# Reading mutations in a minibinder for dihydrofolate reductase

The target is a bacterial dihydrofolate reductase.

Target sequence: MCAIVAVDKNWAIGNKGKLLVSLPEDQKQNFRVKTMGHPVIYGRKTLDTFPGGRLLPGRENIILSRNRDLSVEGAKVMHSVGEVLEYTKKTPDEVFFIIGGAQIYEQFLPYCDTCIVSRIDAEYEADTYFPDLDNLKEWKGVMTEGPIESVKGVSFEIWTFRRDKRYKVHR

Starting binder sequence: DKTFAEVMLEKMDDILKILDKDEYKALKKVLKAFEKAVEEQKGEPEKGRNKNLLDAFFSAFDKLPKDEKDLMIDLFNAR

Predicted complex (target, then binder):
Amino acid sequence: MCAIVAVDKNWAIGNKGKLLVSLPEDQKQNFRVKTMGHPVIYGRKTLDTFPGGRLLPGRENIILSRNRDLSVEGAKVMHSVGEVLEYTKKTPDEVFFIIGGAQIYEQFLPYCDTCIVSRIDAEYEADTYFPDLDNLKEWKGVMTEGPIESVKGVSFEIWTFRRDKRYKVHR
Amino acid sequence: DKTFAEVMLEKMDDILKILDKDEYKALKKVLKAFEKAVEEQKGEPEKGRNKNLLDAFFSAFDKLPKDEKDLMIDLFNAR
Repeated sequence: MCAIVAVDKNWAIGNKGKLLVSLPEDQKQNFRVKTMGHPVIYGRKTLDTFPGGRLLPGRENIILSRNRDLSVEGAKVMHSVGEVLEYTKKTPDEVFFIIGGAQIYEQFLPYCDTCIVSRIDAEYEADTYFPDLDNLKEWKGVMTEGPIESVKGVSFEIWTFRRDKRYKVHR
Repeated sequence: DKTFAEVMLEKMDDILKILDKDEYKALKKVLKAFEKAVEEQKGEPEKGRNKNLLDAFFSAFDKLPKDEKDLMIDLFNAR
């Protein structure tokens, strides 16, 4: 599994239920490019942020919700981490992307071998964070793209973090 | 509690700055269809107008070639 996330200098990802900043360059050049044609896993709260209720096109949308009555046309709704993990075993060569929010990142990070991290060269007011992978010995990161200048007046880099093979991924 | 129209207006300026020539041309087709839908809503009750404009905007997106449509929907979605 691969997590994909944008963070500020302090590994912040959100404030009051909203993204810190919307980077159209990251969306077009990284998120879309990396996830297109792959399944994406996200929570109910993330679905609620999609304008017009539109799912991410060209990707299998997998929504994790405890609401067993939830039905979303064009998406798969699953009700536990275990159900999602069992589903991923049907296509072992496929890369499943974890795209948020914070609770979904927390629940699935133990099962990820890769994190694609957009590192924004700024600090924002925030109440929600991704784990600081720079300070976790099981994770090794390298810059794979950038720096990229944004029309939002900040720059960012794409870093690829891989779990060190000396540390087991529990499955 | 933002409407789709509010989200679109907030993102549109930034999106316009990063599109290539062909992508910009595709977006112009959508904006022309949206302008037509605004004209057709003239005289309608204010309640429900935003839903009708939202439907018209995405209907215009759906008429684009698949790759252009998918790109535009992605750019306007929150990640």

Every structure and every effect on binding described here is computed rather than measured.

## Phe58→Leu

Each mutant is built on the baseline, the best design so far, which at first is the starting binder. Its Phe58, in helix 3, lies against target Pro51, Gly52 and Arg54. Would Phe58→Leu tighten or loosen the grip on the target?

Result: Neither, by prediction, and the baseline stays. Leucine only grazes target Arg54, but binder Phe4 now reaches that arginine, which may compensate. Binder Leu71 loses touch with target Arg32.

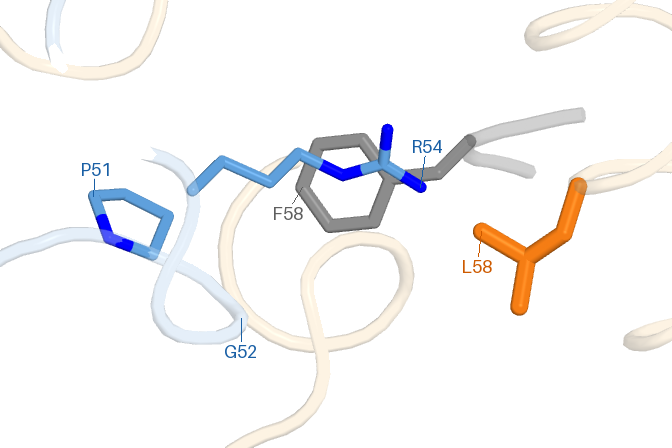
Phe58→Leu, with the old side chain in gray, the new one in orange and target Pro51, Gly52 and Arg54 in blue. Dashes in these pictures mark polar contacts in a single prediction; the text follows the consensus of the predictions, so the two can differ.

## Gln41→Asn

Binder Gln41, in helix 2, has no lasting contact with the target. If Gln41→Asn were made, would binding suffer?

Result: Yes, predicted binding suffers, so Gln41 stays. The mutant cannot be placed reliably on the target, and contacts offer no explanation. Asparagine suits helices less well than glutamine, so the fold may be weakened.

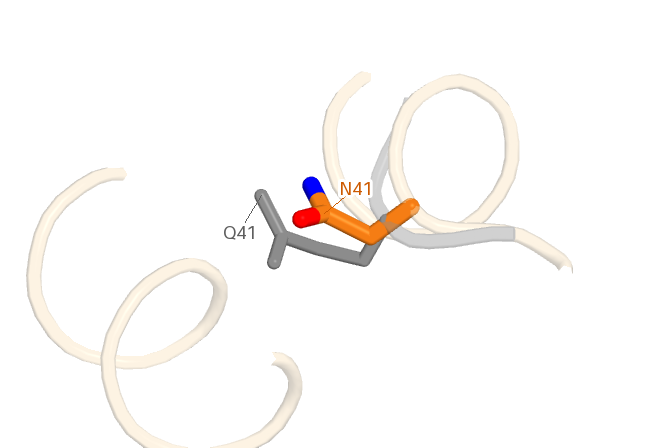
Gln41→Asn overlaid on the baseline's pose, with no target residue near enough to draw.

## Leu19→Lys

Binder Leu19, in the loop after helix 1, just brushes target Lys28. Would Leu19→Lys hurt how this binder sticks to the target?

Result: Yes, it is predicted to hurt badly, and the mutation is dropped. No dependable bound arrangement emerges. The new positive charge may repel target Lys28, or the binder may need leucine for its own packing.

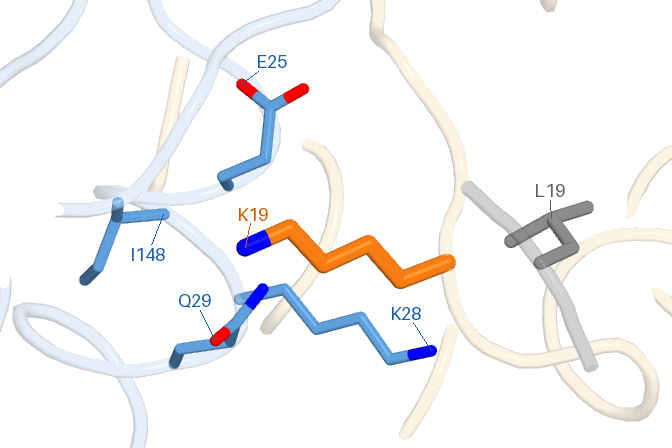
Leu19→Lys overlaid on the baseline's pose, near target Glu25, Lys28, Gln29 and Ile148.

## Phe76→Tyr

Binder Phe76, in helix 4, makes glancing contact with target Pro51. Judge the Phe76→Tyr mutant: does binding drop?

Result: Yes, predicted binding drops steeply, so Phe76 remains. The binder's position on the target becomes uncertain. Tyrosine adds only a hydroxyl, which suggests that the ring occupies a snug or nonpolar space.

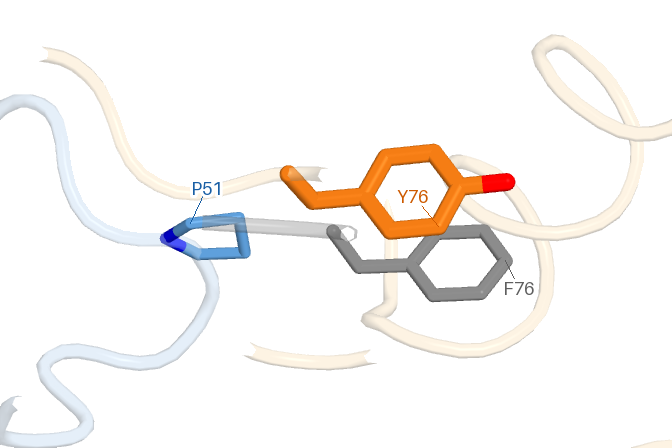
Phe76→Tyr beside target Pro51.

## Leu71→Gln

Binder Leu71, in helix 4, rests against target Lys28 and Arg32. How does Leu71→Gln alter the way the binder recognises the target?

Result: Modelled recognition worsens greatly, and Leu71 is kept. The mutant has no well-defined place on the target. Lysine and arginine have hydrocarbon stems beneath their charged tips, and leucine probably suits those stems better than a polar amide does.

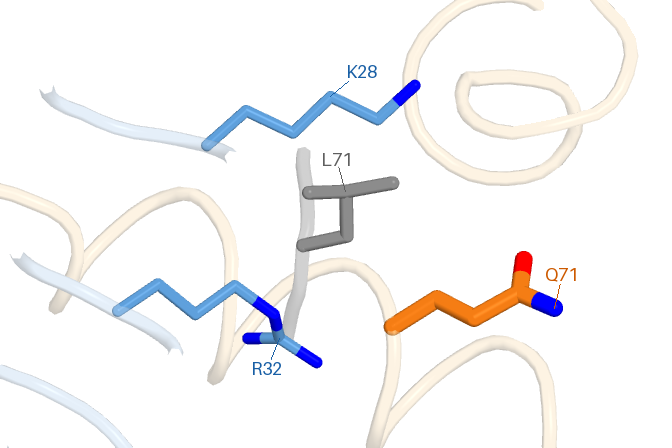
Leu71→Gln overlaid on the baseline's pose, with target Lys28 and Arg32.

## Asn77→His

Binder Asn77, in the loop after helix 4, touches target Phe50 and Pro51 and hydrogen-bonds to the backbone of target Arg54. Would Asn77→His tighten or loosen the grip?

Result: It is predicted to tighten it greatly, and this mutant becomes the baseline. Histidine keeps the bond to Arg54 and nestles against target Leu47, Phe50 and Leu56. It also hydrogen-bonds to target Thr49 and, through its own backbone, to target Gln27. Binder Phe58 and Phe61 now meet target Phe50, and binder Met8 meets target Pro51. The ring probably fills this largely nonpolar pocket better while still supplying a hydrogen bond donor.

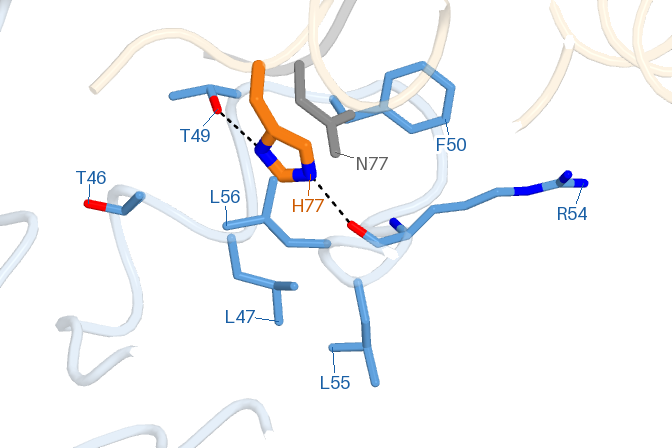
Asn77→His among target Thr46, Leu47, Thr49, Phe50, Arg54, Leu55 and Leu56.

## Phe61→Ile

In the new baseline, binder Phe61 in helix 3 leans on target Phe50. If Phe61→Ile were made, would binding suffer?

Result: No, predicted binding actually improves, and the baseline now carries Phe61→Ile/Asn77→His. Isoleucine has no persistent target contact. Binder Asp14 gains contact with target Val151, and binder Leu19 with target Lys28, while binder Met8, Ile18 and Phe58 part from target Pro51, Val151 and Phe50, respectively. These exchanges do not clearly explain the gain; perhaps the smaller side chain lets the helices settle better.

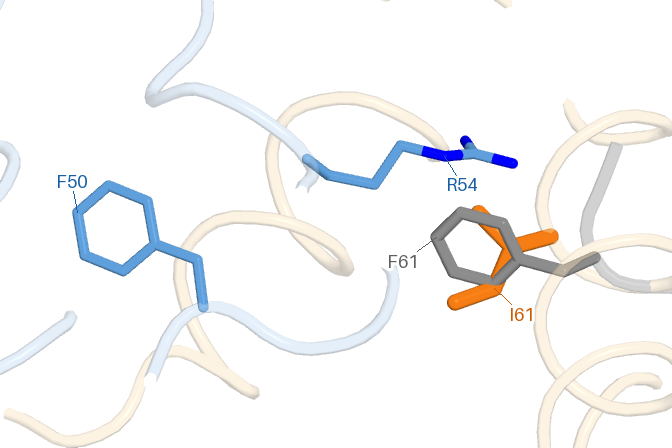
Phe61→Ile near target Phe50 and Arg54.

## Lys17→Gly

Binder Lys17, in helix 1, lies against target Val151. Would Lys17→Gly hurt how the binder sticks?

Result: No, no real effect is expected, and the baseline stands. Glycine hardly reaches the valine, but binder Ile18 picks it up, possibly offsetting the loss. Binder Leu19 slips away from target Lys28.

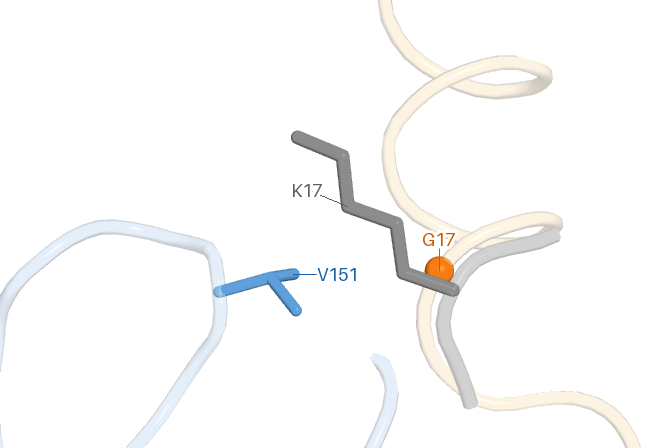
Lys17→Gly beside target Val151.

## Asp14→Asn

Binder Asp14, in helix 1, touches target Val151 and Lys152 and forms a salt bridge with the lysine. Judge the Asp14→Asn mutant: does binding drop?

Result: No, computed binding holds steady, and Asp14 stays. Asparagine loses the salt bridge but still touches both residues, suggesting that this charge pair adds little.

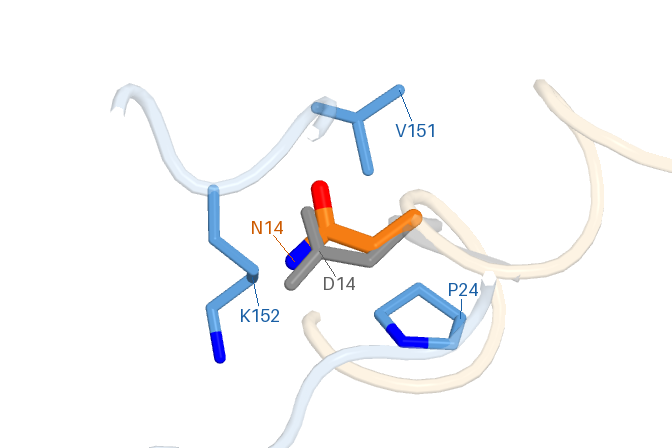
Asp14→Asn with target Pro24, Val151 and Lys152.

## Asp74→Glu

Binder Asp74, in helix 4, sits against target Arg32 and forms salt bridges with it and with target Arg59. Its backbone hydrogen-bonds to target Gln27. How does Asp74→Glu alter recognition of the target?

Result: Predicted recognition is essentially unchanged, so Asp74 remains. Glutamate keeps the Arg59 bridge, hydrogen-bonds to Gln27 and touches Arg32 without bridging to it. The site apparently accommodates a longer acid.

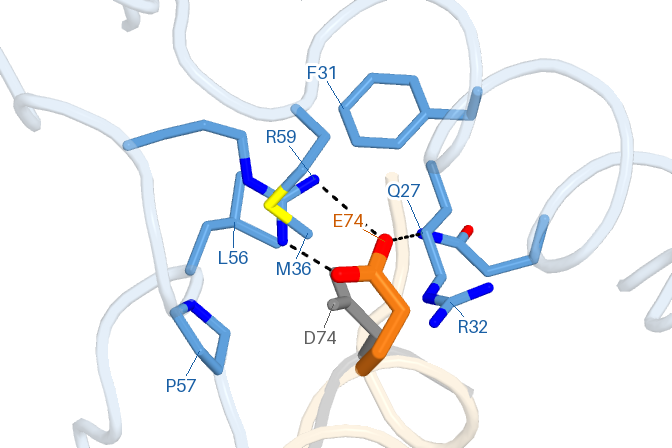
Asp74→Glu amid target residues including Gln27, Arg32 and Arg59.

## Lys17→Met

Binder Lys17 meets target Val151 with a long, charged side chain. Would Lys17→Met tighten or loosen the grip?

Result: Neither, according to the prediction, and the baseline is retained. Methionine makes the same contact. Since glycine is tolerated too, this side chain probably contributes little.

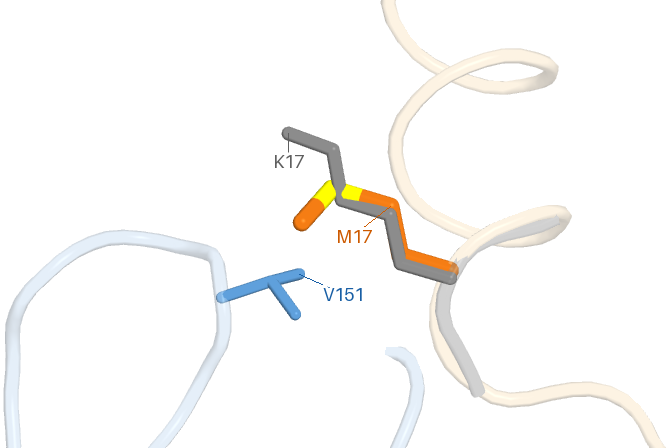
Lys17→Met beside target Val151.

## Glu23→Gln

Binder Glu23, in helix 2, forms a salt bridge with target Lys28. If Glu23→Gln were made, would binding suffer?

Result: No, it is expected to hold steady, and Glu23 stays. Glutamine hydrogen-bonds to the lysine, which also gains a bond to the backbone of binder Ile18 and loses contact with binder Leu19. Neutral polar partners seem to serve about as well as a charge.

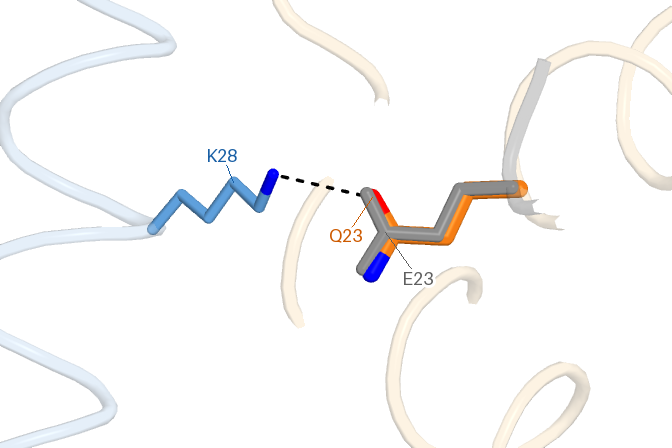
Glu23→Gln facing target Lys28.

## Phe58→Met

The ring of binder Phe58 still covers target Pro51, Gly52 and Arg54. Would Phe58→Met hurt how the binder sticks?

Result: No, the prediction shows no real effect, and Phe58 is kept. Methionine covers the same residues, while binder Ile18 gains contact with target Val151. Together with the leucine mutant, this suggests that an aromatic ring is optional here.

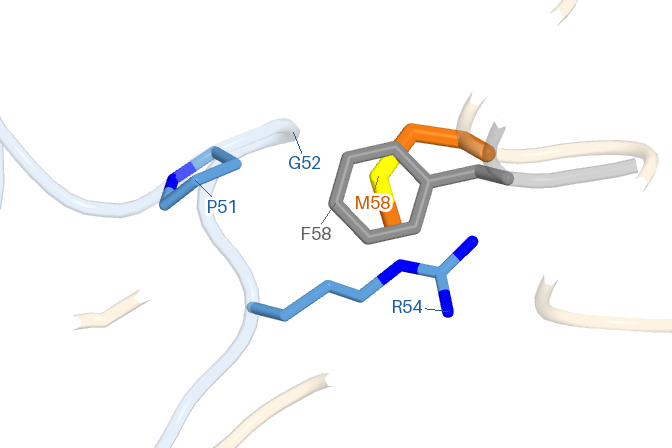
Phe58→Met with target Pro51, Gly52 and Arg54.

## Leu75→Tyr

Binder Leu75, in helix 4, fits against Gln27 and Lys28 on a target helix. Judge the Leu75→Tyr mutant: does binding drop?

Result: Yes, modelled binding drops, so Leu75 stays. Tyrosine keeps Lys28 but loses Gln27, and binder Leu19 leaves Lys28. Hydrogen bonds appear between binder Asp74 and target Gln27, and between the backbone of binder Ile18 and target Lys28. The bulky ring may fit too poorly for these to compensate.

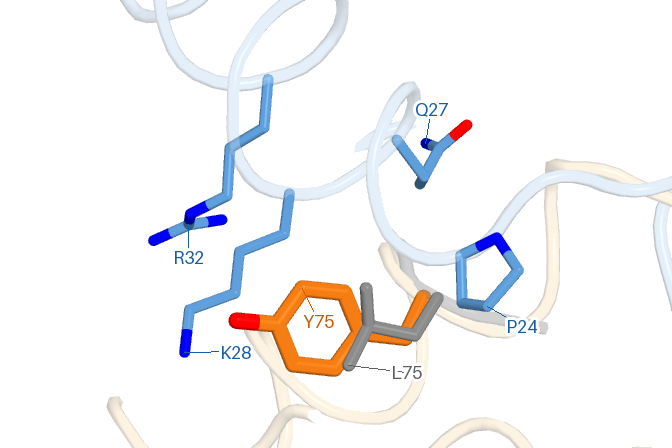
Leu75→Tyr near target Pro24, Gln27, Lys28 and Arg32.

## Asp70→Gly

Binder Asp70, in helix 4, touches target Pro57. How does Asp70→Gly alter the way the binder recognises the target?

Result: Computed recognition is about the same, and the baseline holds. Glycine gives up the proline, but its backbone hydrogen-bonds to target Arg32. Binder Ile18 gains target Val151 as binder Leu19 loses target Lys28, and these trades may roughly cancel.

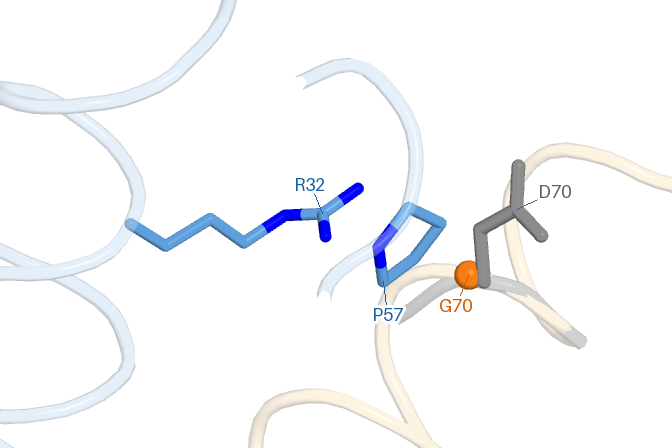
Asp70→Gly with target Arg32 and Pro57.

## His77→Trp

In the current baseline, binder His77 contacts target Phe50 and Leu56 and hydrogen-bonds to the backbone of target Arg54. Would His77→Trp tighten or loosen the grip?

Result: Neither, as modelled, so His77 remains. Tryptophan preserves those interactions and reaches target Tyr42, Thr46 and Ile99. Binder Phe58 and Phe76 also meet target Phe50, and binder Leu54 meets target Pro51. The added contacts bring no clear predicted benefit, perhaps because accommodating the larger ring has its own cost.

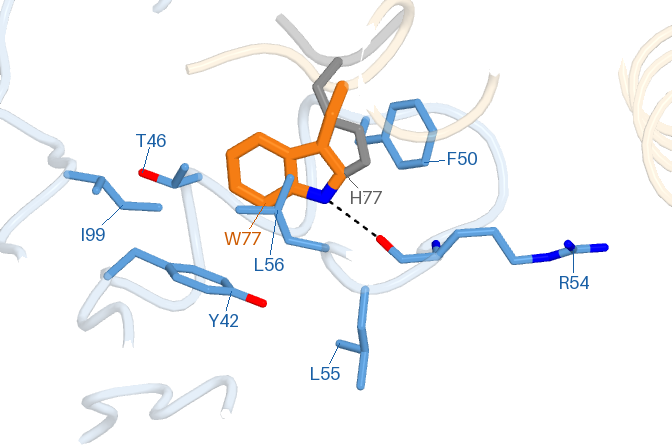
His77→Trp among target Tyr42, Thr46, Phe50, Arg54, Leu55, Leu56 and Ile99.

## Asp74→Gly

Binder Asp74 pairs with target Arg32 and Arg59 through its side chain, and with target Gln27 through its backbone. If Asp74→Gly were made, would binding suffer?

Result: Yes, predicted binding suffers severely, and the mutation is dropped. No trustworthy complex emerges. With glutamate tolerated here, losing the negative charge beside the arginines is a likely cause, though glycine may also loosen the helix.

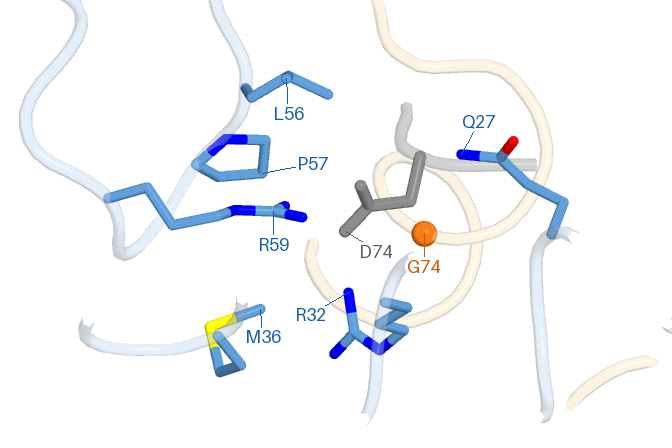
Asp74→Gly overlaid on the baseline's pose, with target residues including Gln27, Arg32 and Arg59.

## Gly43→Glu

Binder Gly43, in the loop after helix 2, makes no sustained contact with the target. Would Gly43→Glu hurt how the binder sticks?

Result: No, little effect is predicted, and the baseline stays. Glutamate also fails to engage the target, which probably explains the tolerance. Target Val151 merely trades binder Asp14 for binder Ile18.

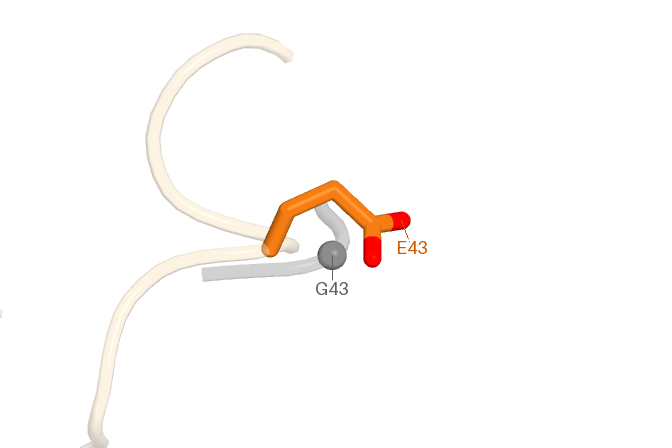
Gly43→Glu, with no target residue near enough to draw.

## What this target wants from a binder

The best design overall is Phe61→Ile/Asn77→His, predicted to bind far better than the start, with a confidently modelled interface.

Final binder sequence: DKTFAEVMLEKMDDILKILDKDEYKALKKVLKAFEKAVEEQKGEPEKGRNKNLLDAFFSAIDKLPKDEKDLMIDLFHAR

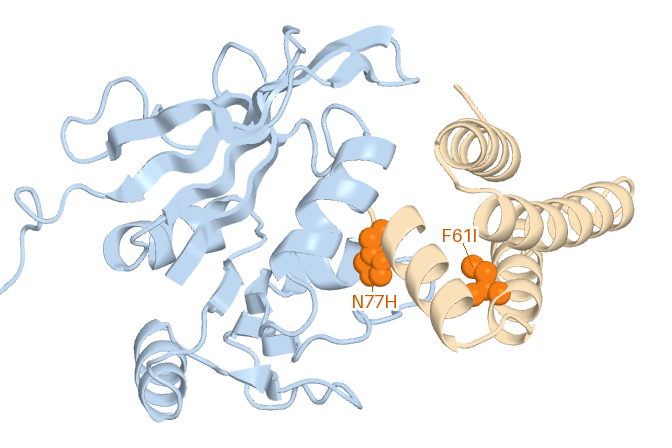
The final complex, with the target in pale blue, the binder in pale orange and binder Ile61 and His77 as orange spheres.

The predictions favor an interface carried by binder helix 4 and the loop after it. At position 77 they favor a ring, histidine or tryptophan, that lies against target Phe50 and Leu56 while hydrogen-bonding to the backbone of target Arg54. At 74 they favor an acid, aspartate or glutamate, facing target Arg32 and Arg59. Leucines at 71 and 75 suit the target helix bearing Gln27, Lys28 and Arg32.

Binder positions with little or no target contact matter as well: the predictions prefer isoleucine to phenylalanine at 61, and favor keeping Leu19, Gln41 and Phe76. They accept leucine or methionine in place of Phe58, and are indifferent to the individual mutations tried at 14, 17, 23, 43 and 70.

On the binder, the predictions argue against tyrosine at 75 or 76, glutamine at 71, lysine at 19, asparagine at 41 and glycine in place of the acid at 74.